User: The target is ketohydroxyglutarate aldolase from Kocuria.

Target sequence: MTVVVDDAHRTAMESVCTHLRAEGMHVDQVLAVLGLVTGELPAARLPAVRGVEGVAGVEEQREHRLPPPDAPVQ

Starting antibody Fv, numbered sequentially along each chain: VH: QVQLQQSGPRLVRPSQTLSLTCAISGDSISSTSSAWSWIRQSPSRGLEWLGRTLPLASSQNKYAVSVESRITVNPDTSRNQFTLQLNSVTPEDTALYYCARQYFDNSDDIGFDYWGQGTLVTVSS VL: QSALTQPASVSGSPGQSITISCTGTSSNDISMDYVHWYQQHPDKAPKVLLYEDSKRPSGVSSRFSGSKSGNTASLTISGLQAEDQADYHCQSLDDTPHEVFGGGTKLTVL

The structures and effects discussed here are model predictions, none of them tested experimentally.

What does VH L56Y do?

Expert: VH Leu56, in CDR-H2, only grazes target Ser15. The substitution is predicted to be neutral, so the starting design remains the reference. Tyrosine cannot be placed reliably, but such a marginal contact may leave little to lose.

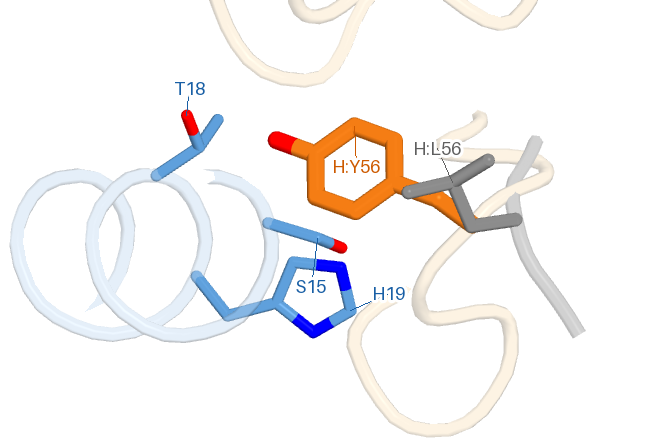
VH L56Y overlaid on the reference pose, with the old side chain gray, the new one orange and target Ser15, Thr18 and His19 blue. Each close-up shows one of several predicted models, with close polar atoms joined by dashes; the description keeps to bonds found in a majority of the models.

User: What about VL D94Q?

Expert: VL Asp94, in CDR-L3, forms a backbone hydrogen bond to target Arg45. Predicted binding is weaker with glutamine. Its pose is uncertain, though losing negative charge near the arginine is a plausible cause.

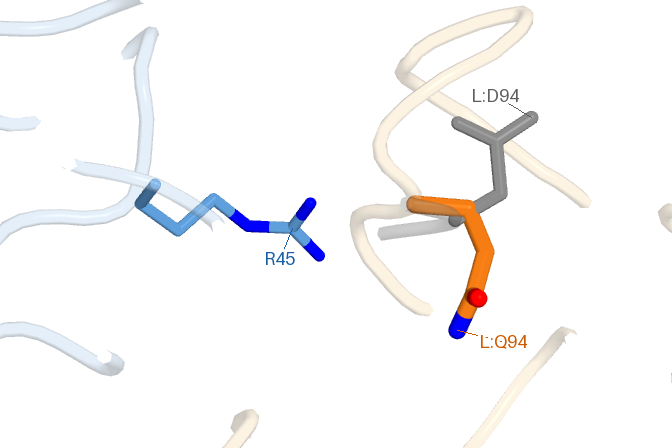
VL D94Q beside target Arg45.

User: And VL D33K?

Expert: VL Asp33, in CDR-L1, makes a salt bridge with target Arg45. Computed binding goes down. The model offers no dependable geometry, but lysine probably replaces attraction with repulsion.

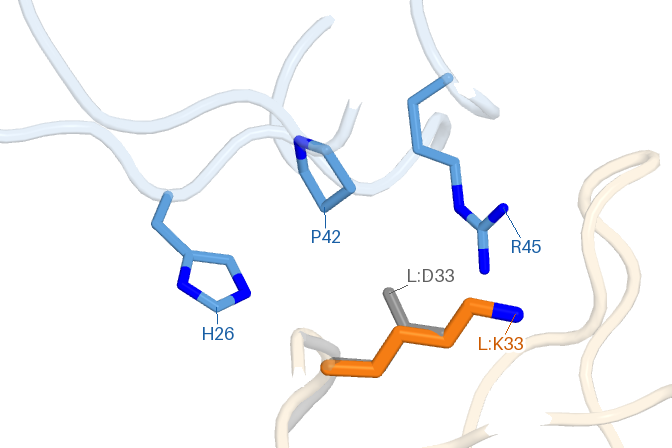
VL D33K overlaid on the reference pose, near target His26, Pro42 and Arg45.

User: How does VH D105S fare?

Expert: VH Asp105, in CDR-H3, has no consistent target contact. This design is predicted to bind more tightly and becomes the reference. Serine has no steady partner either, but the pose shifts: VH Leu54 gains packing against target Ala22, while VH Pro55 meets target Thr18 and forms a backbone hydrogen bond to His19. The benefit seems indirect, perhaps from CDR-H2 settling against the target helix.

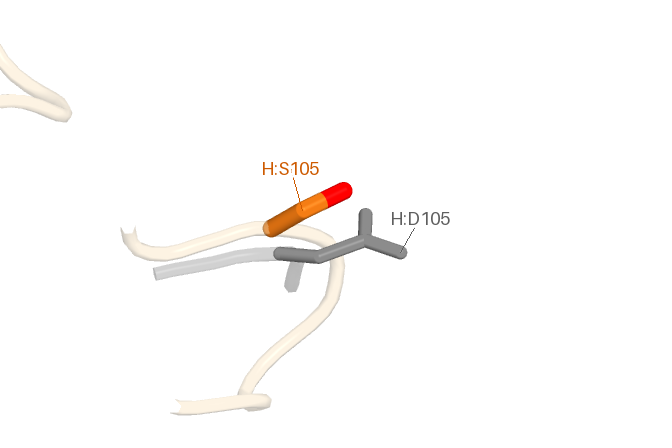
VH D105S, with no target residue close enough to show.

User: What happens with VH T32N?

Expert: VH Thr32, in CDR-H1, rests against target Glu14 and Ser15, with a backbone hydrogen bond to Thr18. Predicted binding is about the same, and the reference stays. Asparagine keeps those contacts and adds a hydrogen bond to target Ser15, while VH Gln60 gains one to the backbone of target Glu53. These bonds may only repay the cost of displacing water.

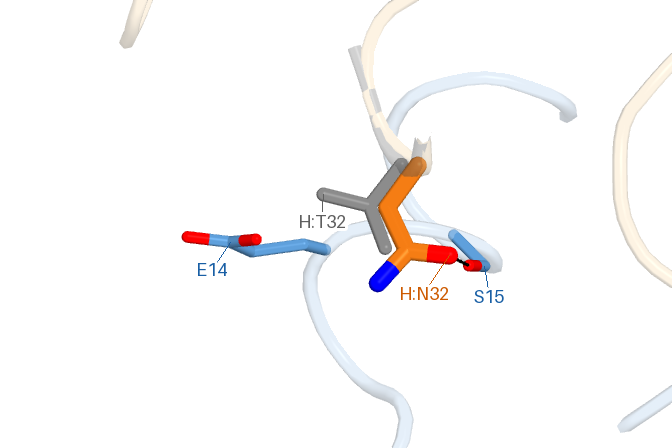
VH T32N beside target Glu14 and Ser15.

User: And VH S58T?

Expert: VH Ser58, in CDR-H2, hydrogen-bonds to target Glu53. Computed binding goes up, so S58T joins D105S in the reference. Threonine itself has no lasting contact, but VH Gln60 bonds to the backbone of target Glu53 and VL Pro97 gains packing against target Ala48. These adjustments may outweigh the lost bond, although the same VH Gln60 bond brings no net gain with T32N.

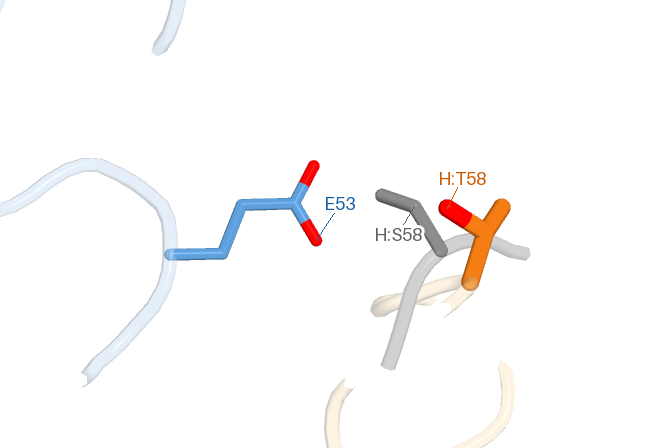
VH S58T near target Glu53.

User: What does VH Q60V do?

Expert: VH Gln60, in CDR-H2, lies against target His19, Val52 and Glu53 and hydrogen-bonds to the Glu53 backbone. Predicted binding is far weaker. Valine holds none of these contacts, and framework residue VH Lys62 loses its packing against target Glu23. A short, branched side chain probably lacks both the reach and the polar tip needed here.

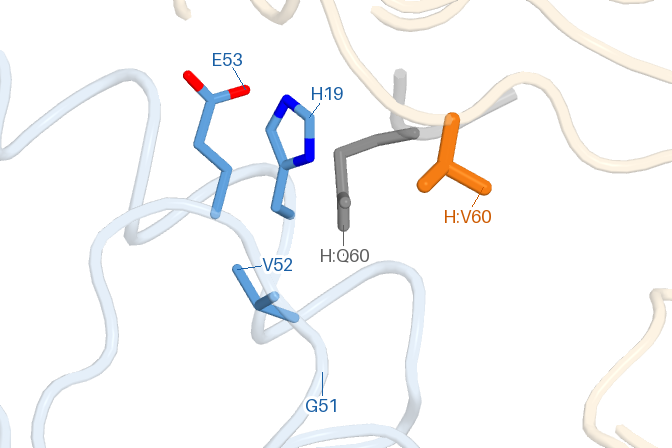
VH Q60V with target His19, Gly51, Val52 and Glu53.

User: How about VH T32S?

Expert: In the current reference, VH Thr32 touches and hydrogen-bonds to target Glu14, with a backbone bond to Thr18. This design is much less likely to bind, by the model. Serine retains those contacts and also touches target Ser15, so local contacts do not explain the drop. Elsewhere, packing is lost between VH Lys62 and target Glu23, and between VL Pro97 and target Ala48. Threonine's methyl group may help position the wider interface.

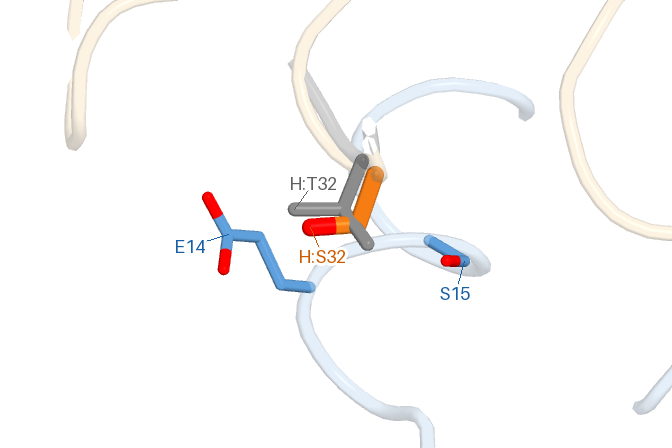
VH T32S beside target Glu14 and Ser15.

User: And VL L93E?

Expert: VL Leu93, in CDR-L3, lightly brushes target Ala22, Glu23, Gly24 and Arg45. The substitution is predicted to be strongly deleterious. No reliable pose emerges, but glutamate may repel target Glu23 or place a charge where the loop needs hydrophobic support.

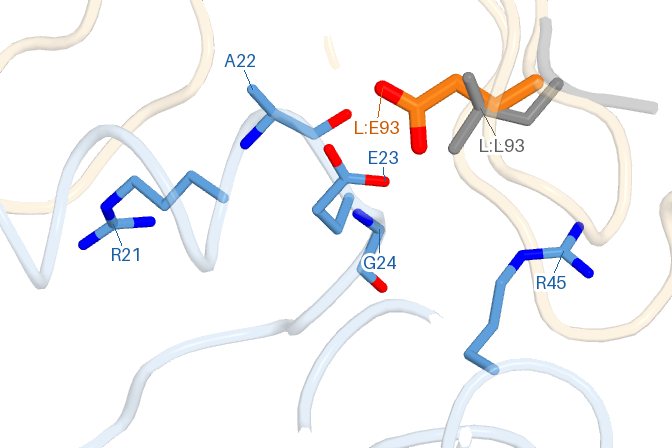
VL L93E overlaid on the reference pose, near target Arg21, Ala22, Glu23, Gly24 and Arg45.

User: What happens with VL D33E?

Expert: VL Asp33 still pairs with target Arg45. Computed binding goes down sharply, and the new contacts are uncertain. Since glutamate preserves the charge, the salt bridge probably also depends on aspartate's shorter length.

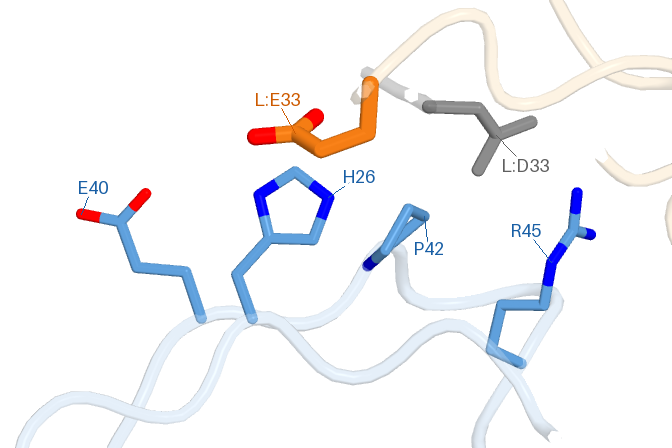
VL D33E overlaid on the reference pose, near target His26, Glu40, Pro42 and Arg45.

User: What about VH T32Y?

Expert: VH Thr32 sits against the target helix at Glu14 and Thr18. With tyrosine, the design is predicted to bind far more weakly. Its pose is unresolved, but the ring may be too bulky. Together with the serine and asparagine results, this suggests a narrow size preference.

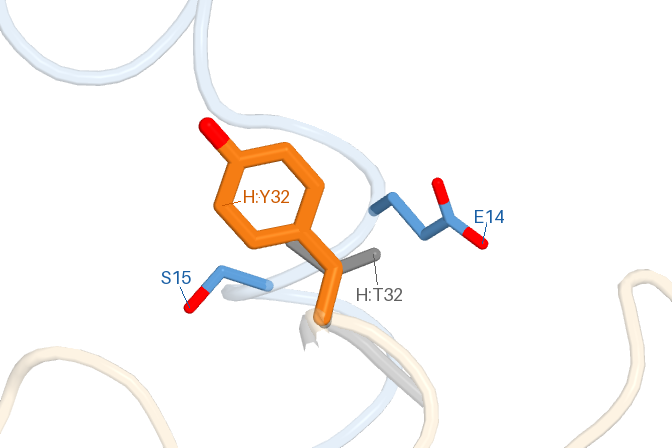
VH T32Y beside target Glu14 and Ser15.

User: And VH L54T?

Expert: VH Leu54, in CDR-H2, packs against target His19. Predicted binding is much weaker. The model cannot place threonine with confidence, but a shorter, more polar side chain would likely cover the histidine ring less well.

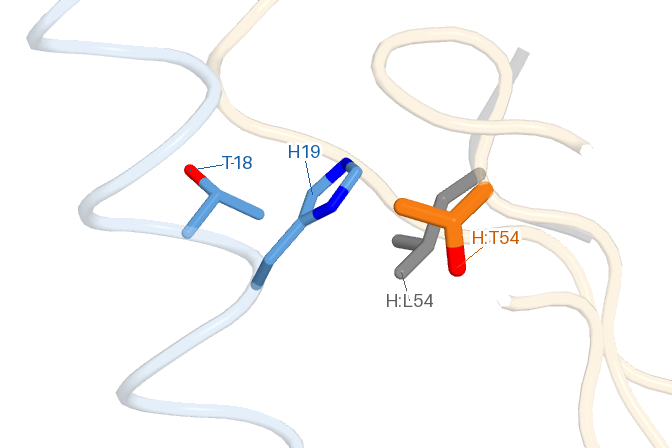
VH L54T overlaid on the reference pose, near target Thr18 and His19.

User: How does VH Q60R compare?

Expert: VH Gln60 spans target His19, Val52 and Glu53. The substitution is predicted to be deleterious, though less so than valine. Arginine bonds to the backbone of target Gly51 instead, and VH Leu56 loses its packing against target Ser15. It seems to have enough reach without reproducing glutamine's fit.

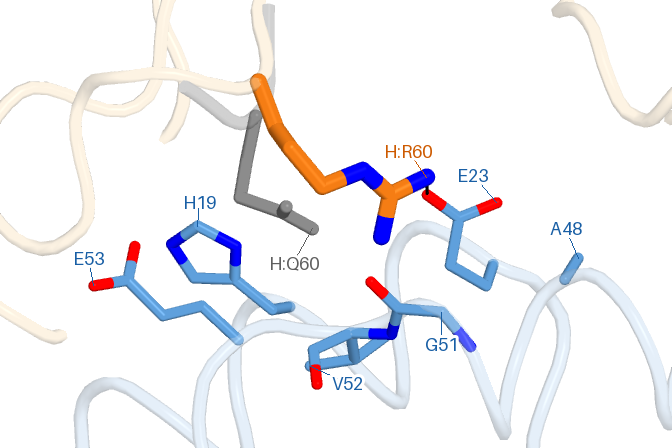
VH Q60R with target His19, Glu23, Ala48, Gly51, Val52 and Glu53.

User: What does VH R52N do?

Expert: VH Arg52, in CDR-H2, forms a salt bridge with target Glu23 and a hydrogen bond to the Ala22 backbone. Computed binding is essentially unchanged, and the reference keeps arginine. Asparagine makes no persistent contact, so the lost bonds apparently contribute little overall, perhaps because VH Lys62 also pairs with target Glu23.

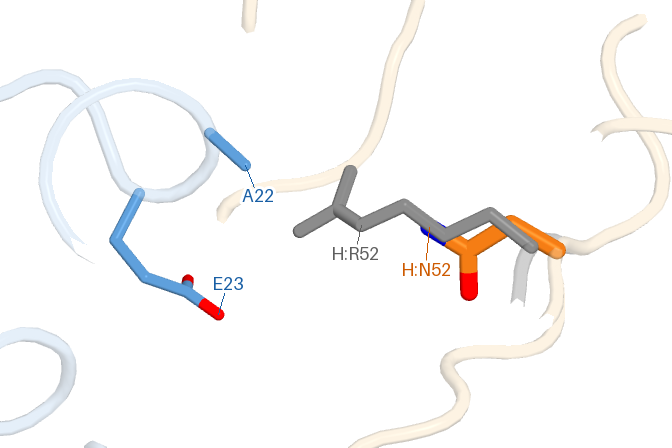
VH R52N near target Ala22 and Glu23.

User: And VL D95N?

Expert: VL Asp95, in CDR-L3, makes only glancing contact with target Arg45. The substitution is predicted to be neutral and is not carried forward. Asparagine grazes the same residue, suggesting that this peripheral charge matters little.

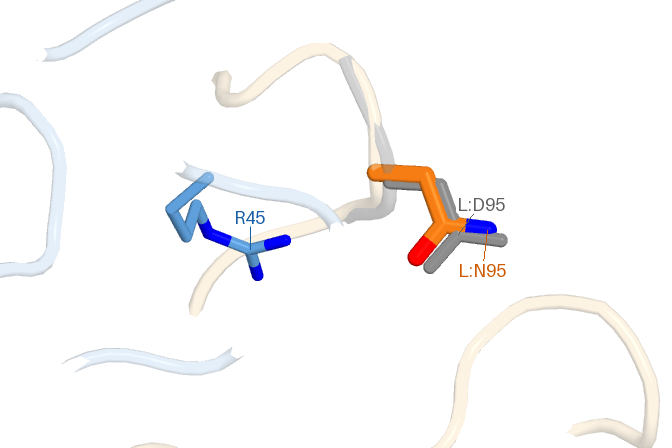
VL D95N near target Arg45.

User: What about VH A57S?

Expert: VH Ala57, in CDR-H2, just reaches target His19 and Glu53. This design is more likely to bind, by the model, and becomes the reference. Serine forms a hydrogen bond to target Glu53, probably helping by supplying a polar partner with little added bulk.

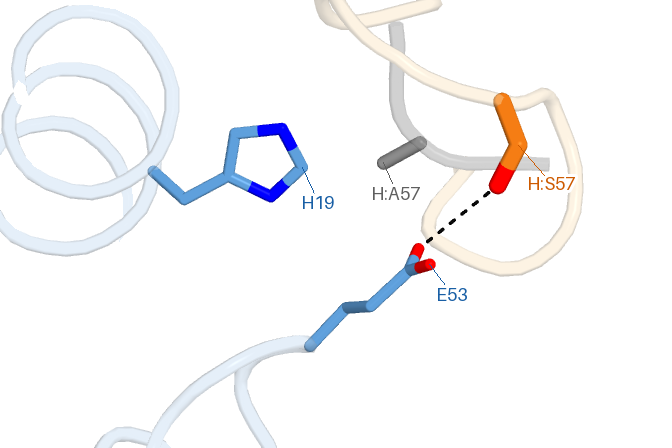
VH A57S beside target His19 and Glu53.

User: Which design ranks highest overall?

Expert: The design combining VH D105S, S58T and A57S does. Its predicted binding is far stronger than that of the starting design, with moderate confidence in the modelled interface.

Its sequence is: VH: QVQLQQSGPRLVRPSQTLSLTCAISGDSISSTSSAWSWIRQSPSRGLEWLGRTLPLSTSQNKYAVSVESRITVNPDTSRNQFTLQLNSVTPEDTALYYCARQYFSNSDDIGFDYWGQGTLVTVSS VL: QSALTQPASVSGSPGQSITISCTGTSSNDISMDYVHWYQQHPDKAPKVLLYEDSKRPSGVSSRFSGSKSGNTASLTISGLQAEDQADYHCQSLDDTPHEVFGGGTKLTVL

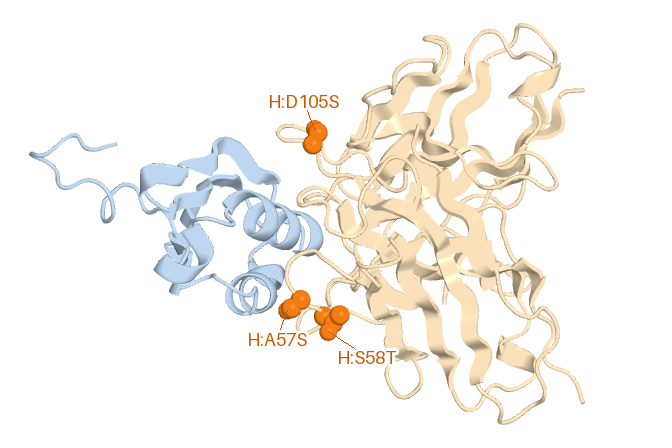
The whole final complex, with the target pale blue, the binder pale orange and the side chains that differ from the start as orange spheres.

User: What does this target want from a binder?

Expert: The predictions favor close packing along the target helix from Glu14 to Glu23. That calls for a modestly sized polar side chain at VH 32, threonine or asparagine, and hydrophobic leucine at VH 54. VH Pro55 and Phe104 also cover this helix, and CDR-H3 makes backbone hydrogen bonds to target Arg21, though no design isolates those contributions.

Near the target loop at Val52 and Glu53, the model prefers glutamine at VH 60, a small hydrogen-bond donor at VH 57 and threonine at VH 58. It also favors serine over aspartate at VH 105, apparently through the overall pose. Target Arg45 is best served by aspartates at VL 33 and 94, with leucine nearby at VL 93.

The predictions argue against reversing the charge or lengthening the side chain at VL 33, placing glutamate at VL 93 or glutamine at VL 94, using serine or a bulky ring at VH 32, and giving up VH Leu54 or Gln60. VH 52, VH 56 and VL 95 each tolerate the one substitution tried.